# Side chains at the interface of a minibinder and a carrier domain

The target is a carrier domain-containing protein from the Microgenomates group.

Target sequence: MTKNPHKDVKTQIKKLLSEYLGVEPDDIDEEDSLVADLHMKPTDLTDFVEILDTRGLDISKLELTEIETVGELIEEVGLNDYLD

Starting minibinder sequence: SPPMPPRLLPIFLKFEFSYFLQKVMGIPAKKGKALFKSPEWRKKAAEYLEEEYGKDYAEAFLAL

This is the structural model for those sequences.
């Protein structure tokens, strides 16, 4: 299985999210809804964002009013922080 | 009073709005940015936040 450099960011965030939720990374689909499918409450997502913040990710640019899916969250985080 | 670090509070409140739309009102998350600007929907969300977390959180939301 060949790693794609552009997918390393998604793989890292997906792994961290799976660890936070207590599931295997393969159990998380990018099309999963954070609320409807993963049952994340706002405190759960905020806790995850705090984990990202402690890892040095710039959370100040995160816009969450229209984020629905795991893939959307990963893209929002990845675009803001792995370029620094 | 909320125990949340100040830098996380806006993130929490914006996702609370999206959560309210999706879970309570059955509205797709994609509508969240537009409805966040609606006085009617902000009032609805603030009433929800007051019930769930108390007046301080509702006031913080309305100050966004």
């Amino acid at each position: 299985m060949t790693k794609n450099p552009h997918k390393d960011v998604k793989t890292q965030i997906k792994k961290l999210l799976s660890e936070y939720l207590g599931v295997e990374p393969d159990d998380i689909d990018e099309e999963d809804s954070l609320v409807a499918d993963l049952h994340m409450k706002p405190t759960d997502l905020t806790d995850f964002v705090e984990i990202l913040d402690t890892r040095g990710l710039d959370i100040s640019k995160l816009e969450l009013t229209e984020i629905e899916t795991v893939g959307e969250l990963i893209e929002e985080v990845g675009l803001n922080d792995y370029l620094d | 009073s909320p125990p949340m670090p100040p830098r996380l509070l806006p993130i929490f409140l914006k996702f609370e709005f999206s959560y309210f739309l999706q879970k309570v009102m059955g509205i797709p998350a994609k509508k969240g940015k537009a409805l966040f600007k609606s006085p009617e929907w902000r009032k609805k969300a603030a009433e929800y936040l007051e019930e769930e977390y108390g007046k301080d959180y509702a006031e913080a939301f309305l100050a966004l």

All structures and effects described here come from a prediction model, not from measurement, and real binding may differ.

## The far end of helix 1

Step 1 makes the mutation M25→K in helix 1 of the binder, where methionine has no lasting contact with the target. Predicted binding is essentially unchanged. Lysine finds no partner either, which probably explains why the added charge matters so little. The starting design remains the baseline, replaced only when a variant outperforms it.

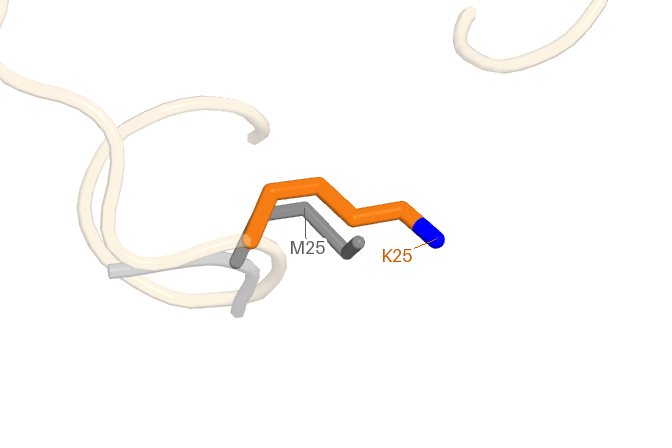
M25→K, with no target residue near enough to show; close-ups have the old side chain in gray, the new one in orange and any target residues in blue. Only one of the repeated predictions is pictured each time, with dashes for its possible hydrogen bonds; the discussion ignores those that don't recur across predictions.

Step 2, Y19→M, replaces a tyrosine that rests against the target's V35 and P42. The modelled interaction gets much weaker. Methionine reaches the same residues, but the binder's Q22 loses its contact with V35. A flexible chain seems a poor substitute for a broad, rigid ring on this nonpolar patch.

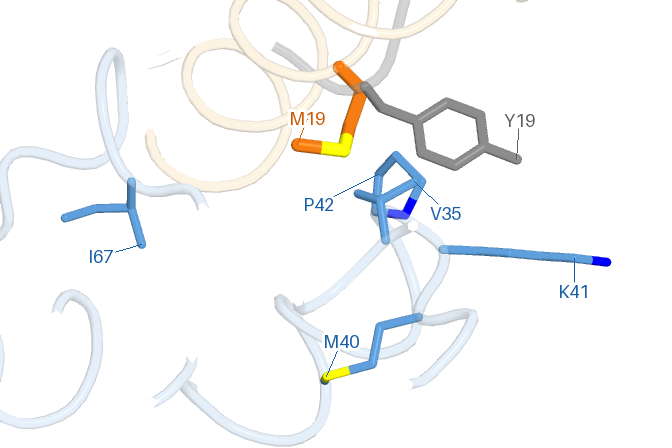
Y19→M beside target residues V35, M40, K41, P42 and I67.

In step 3, S18→H changes a serine lying against the target's T65. This is predicted to impair binding. Histidine only grazes T65, E66 and E68, suggesting that its ring cannot settle against this target loop as the small serine does.

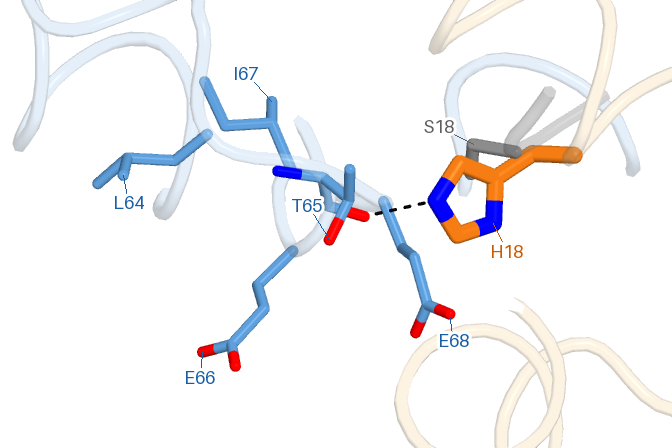
S18→H alongside the target loop from L64 to E68.

## The binder's termini

Step 4 combines P3→N + A63→R, in the binder's opening loop and helix 4 respectively. Neither original residue has a persistent target contact. The modelled interaction gets stronger, and both mutations enter the baseline. The new side chains also stay off the target, while the binder's F15 gains contact with the target's V35 and the binder's I11 leaves the target's I59. These shifts do not clearly explain the gain, and neither mutation can be credited alone.

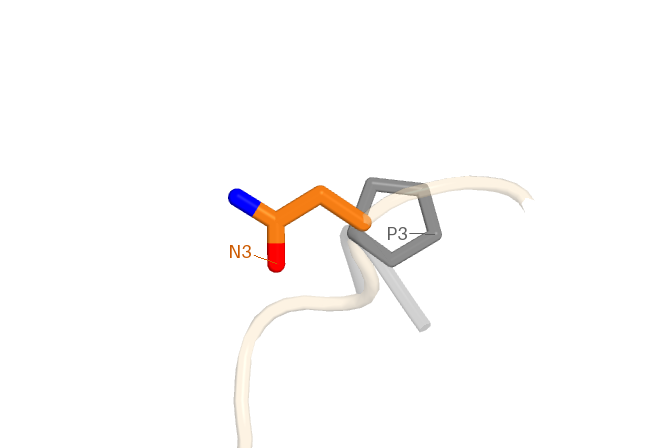
P3→N, with no target residue close enough to appear.

Step 5 is M4→N, at a loop methionine that leans on the target's T46. The modelled interaction weakens. Asparagine just brushes T46, and contacts shift along helix 1. A polar amide may suit this spot less well than a nonpolar side chain, though the reduced contact need not itself be the cause.

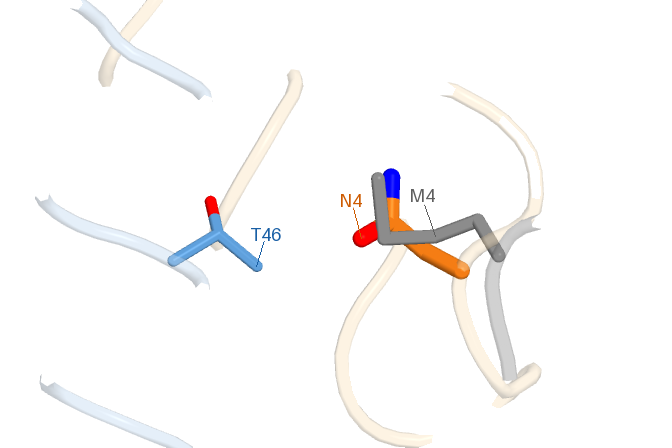
M4→N next to target residue T46.

## Around the target's T65

Step 6 introduces S18→N, at the serine that touches the target's T65. The modelled interaction is about as strong as before, so serine stays. Asparagine keeps that contact and forms hydrogen bonds to the target backbone at T65 and I67. Polar groups must give up water to make such bonds, and that cost may cancel the benefit.

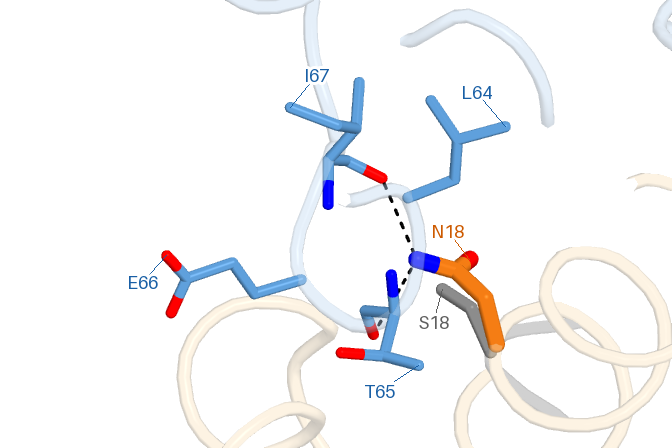
S18→N with target residues L64, T65, E66 and I67.

Step 7, G32→Q, moves to helix 2, where a glycine lightly touches the target's T65. The mutation is predicted to impair binding severely. Glutamine presses against T65, while the binder's F15 picks up the target's K41 and the binder's I11 loses the target's L62. Glycine's lack of a side chain may allow a close fit that glutamine disturbs.

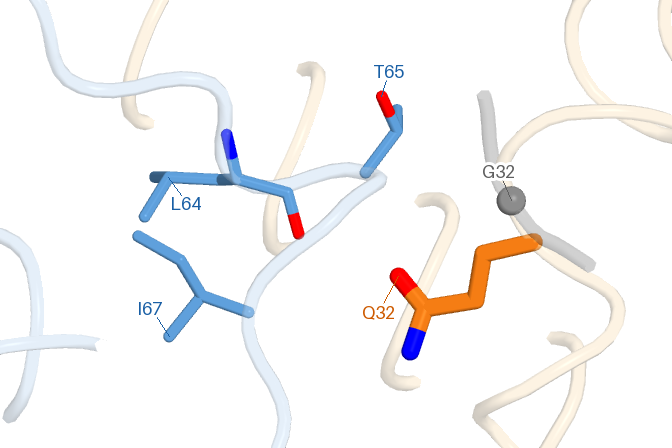
G32→Q near target residues L64, T65 and I67.

Step 8 makes G32→H at the same glycine beside T65. Here the modelled interaction is weaker than the baseline's. Histidine contacts T65, but the binder's K14 loses both its own contact there and its salt bridge to the target's E63. An added side chain again appears to displace existing interactions.

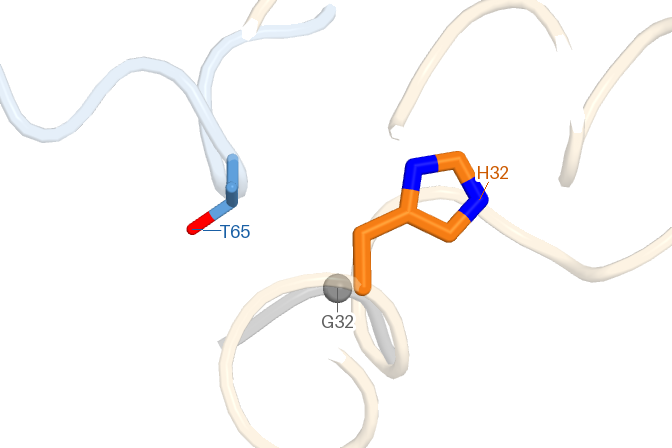
G32→H facing target residue T65.

## Helix 1 against the target helix

Step 9, E16→A, alters a glutamate that sits against the target's P42. It is predicted to improve binding, and alanine joins the baseline. A16 still touches P42. The binder's K14 and F15 gain contact with the target's L64, and F15 trades V35 for V49 on the target. A methyl group is apparently enough beside the proline, and removing a negative charge may ease repulsion from this acidic target.

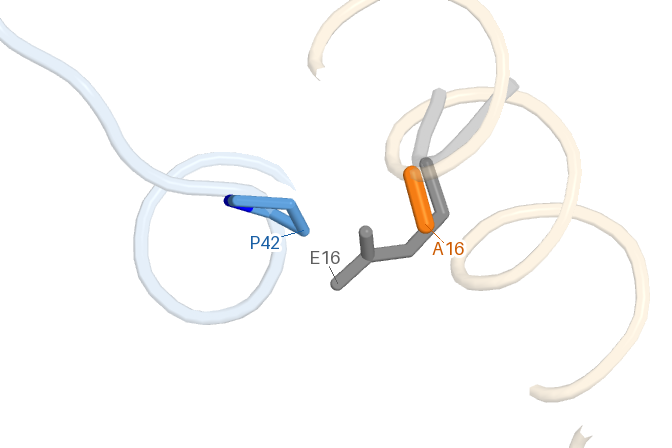
E16→A beside target residue P42.

In step 10, F12→S replaces a phenylalanine that spans the target's P42, T43 and T46. The modelled interaction becomes far weaker. Of these partners, serine keeps only T46, to which it makes a hydrogen bond. That bond probably cannot repay the loss of the surface buried by the ring.

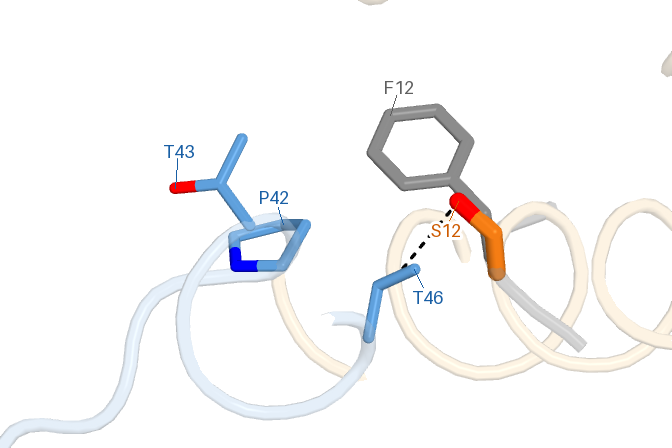
F12→S opposite target residues P42, T43 and T46.

Step 11 is R7→P, near the start of helix 1, where arginine forms a salt bridge with the target's D53. Predicted binding hardly moves, and the baseline keeps arginine. Proline gives up the bridge and only skims the target's I59. Exposed salt bridges often contribute little, and a helix's first turn can accommodate proline, which together may explain the tolerance.

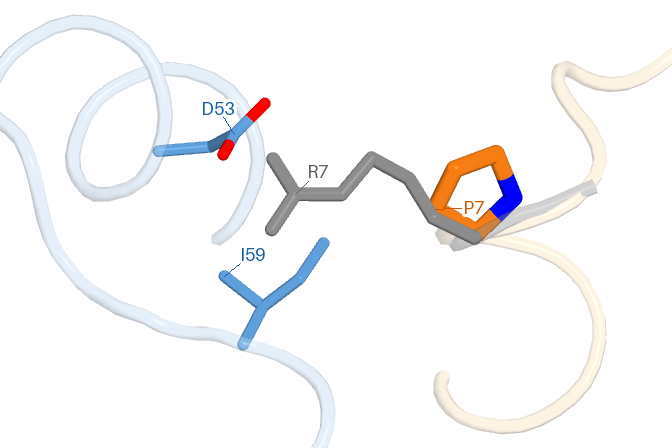
R7→P with target residues D53 and I59.

Step 12, F15→I, changes a ring lodged among the target's P42, L45, T46, V49 and L64. The modelled interaction strengthens, and I15 is carried forward. Isoleucine retains all these neighbours except V49. Elsewhere, the binder's P2 and A29 reach the target's T43 and E66 respectively. A more compact hydrophobic side chain may let the two proteins sit closer together.

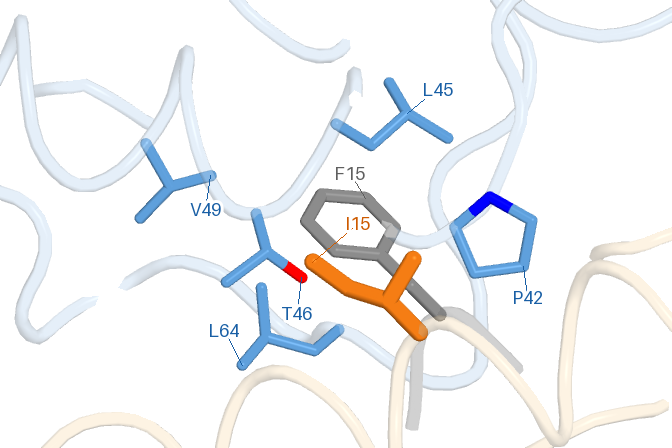
F15→I among target residues P42, L45, T46, V49 and L64.

Step 13 applies I15→K to that isoleucine, which touches the target's P42, L45, T46 and L64. This is predicted to impair binding greatly. The binder can no longer be placed reliably on the target, so there are no new contacts to interpret. The likely problem is the cost of burying a charge in a largely nonpolar site, even on an acidic protein.

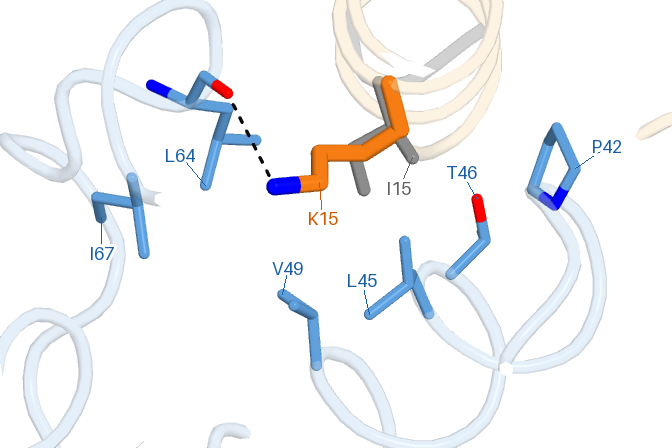
I15→K with target residues including P42, L45, T46 and L64.

## The flanks of the interface

Step 14 makes G32→N in helix 2, where the baseline's glycine lies just within reach of the target's T65 and E66. The result is a weaker modelled interaction. Asparagine holds no consistent contact, and the binder's K14, F17 and K33 part from the target's L64, T65 and E63 respectively. As with glutamine and histidine, a side chain here seems to upset the fit against the target loop.

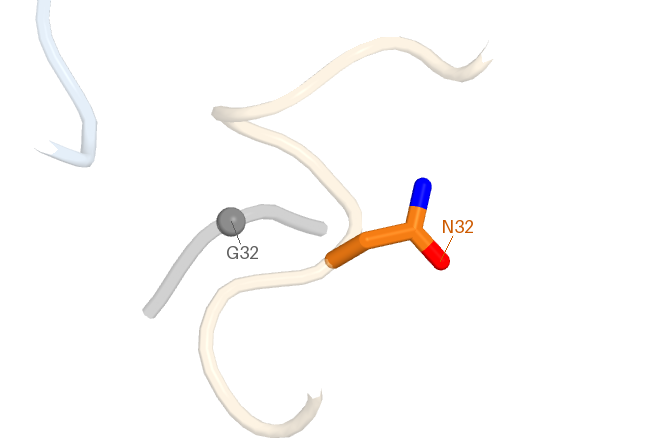
G32→N, with the old binder superimposed on the new pose and no target residue near enough to draw.

Step 15, R7→H, replaces an arginine whose salt bridge in the present baseline is with the target's E50. No appreciable change in binding is predicted, and R7 stays. Histidine forms a hydrogen bond to E50, while the binder's P2 and M4 come away from the target's T43 and T46. Like the proline variant, this suggests that a salt bridge here is dispensable.

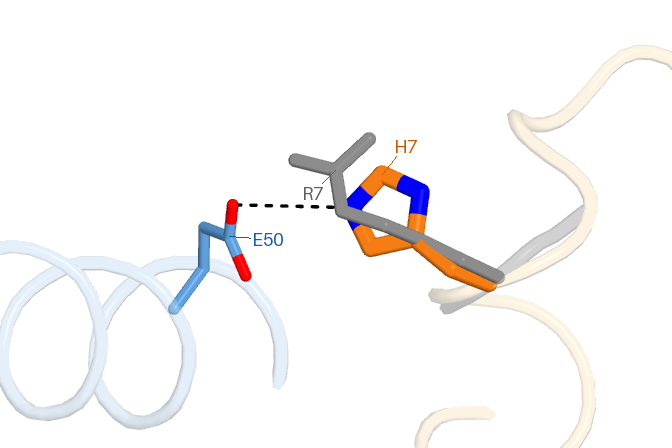
R7→H next to target residue E50.

In step 16, M4→V changes the loop methionine resting on the target's T46. The modelled interaction holds level, so the mutation is not kept. Valine has no stable target contact, and the binder's R7 gains a salt bridge to the target's D53. The T46 contact thus seems optional. Valine may fare better than asparagine because it is nonpolar, although the two are tested on different baselines.

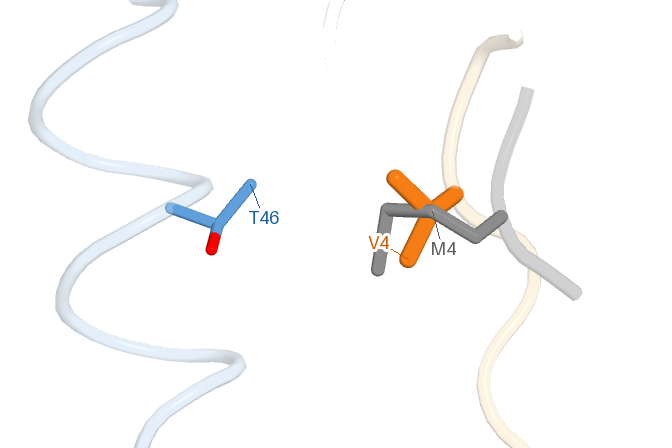
M4→V near target residue T46.

Step 17 is K30→R, at a helix 2 lysine in glancing contact with the target's E66. Binding is predicted to stay much the same, and lysine is retained. Arginine meets E66 just as lightly, so exchanging one positive side chain for another probably alters little.

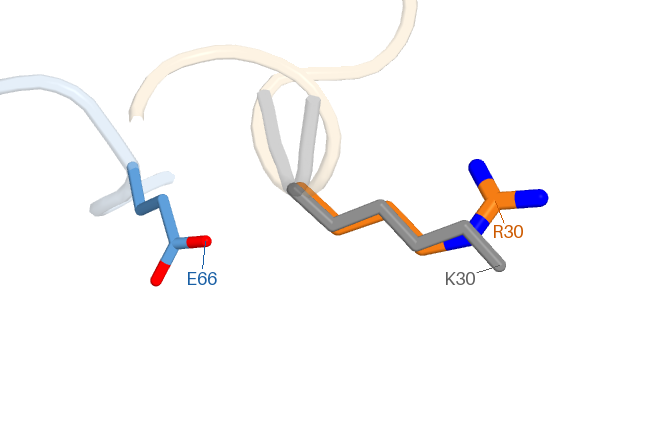
K30→R beside target residue E66.

Step 18, K33→Y, replaces a helix 2 lysine lying along the target's E63 and E66. The modelled interaction gets neither clearly stronger nor clearly weaker, and the baseline stands. Tyrosine keeps both neighbours, and a backbone hydrogen bond to the target's T65 appears. The positive charge may be unimportant here, or the new bond may offset its loss.

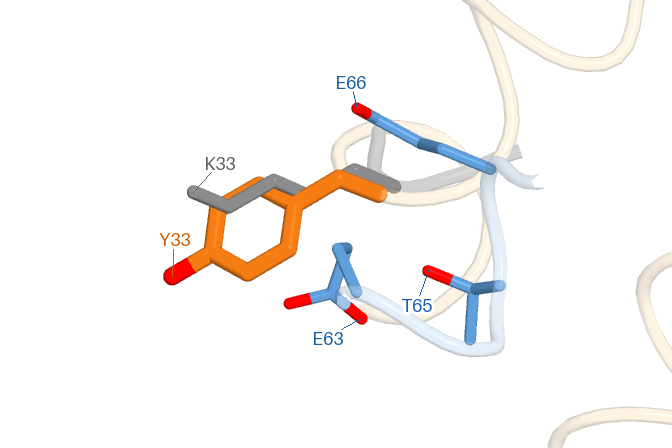
K33→Y with target residues E63, T65 and E66.

## The interface as a whole

The best design of the series carries P3→N + F15→I + E16→A + A63→R. Its modelled interaction is much stronger than that of the starting design, and its interface is predicted with confidence.

Final minibinder sequence: SPNMPPRLLPIFLKIAFSYFLQKVMGIPAKKGKALFKSPEWRKKAAEYLEEEYGKDYAEAFLRL

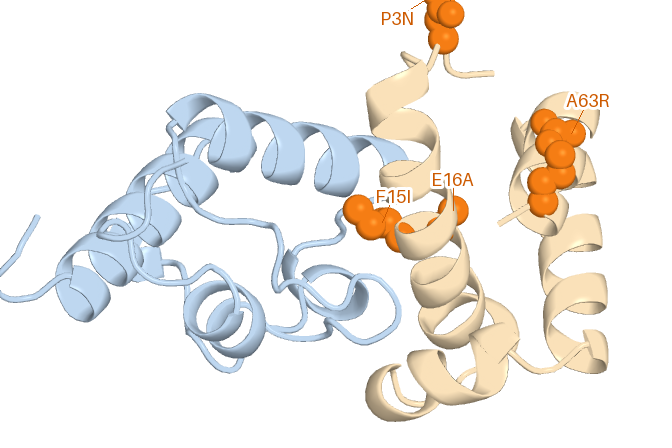
The final complex, with the target in pale blue, the binder in pale orange and side chains that differ from the start as orange spheres.

The predictions favor a binder that presents a hydrophobic stripe along helix 1, at positions 12, 15 and 19. Phenylalanine at 12 covers the target's P42, T43 and T46, and tyrosine at 19 covers its V35, K41 and P42. Between them, position 15 reaches the target's L45 and L64, where isoleucine does better than phenylalanine. Beside the stripe, alanine is preferred to glutamate at 16. Serine at 12, lysine at 15 and methionine at 19 each carry a large predicted penalty.

Against the target loop around T65, the predictions favor leaving room. Glycine at binder position 32 outperforms every replacement tried, and position 18 accepts serine or asparagine more readily than histidine. The periphery is more permissive: binder positions 7, 25, 30 and 33 tolerate the substitutions tested, and position 4 takes methionine or valine, though asparagine is best avoided. An extra hydrogen bond is no guarantee of stronger predicted binding, which appears to depend more on a well-fitted nonpolar centre and an uncrowded approach to the target loop.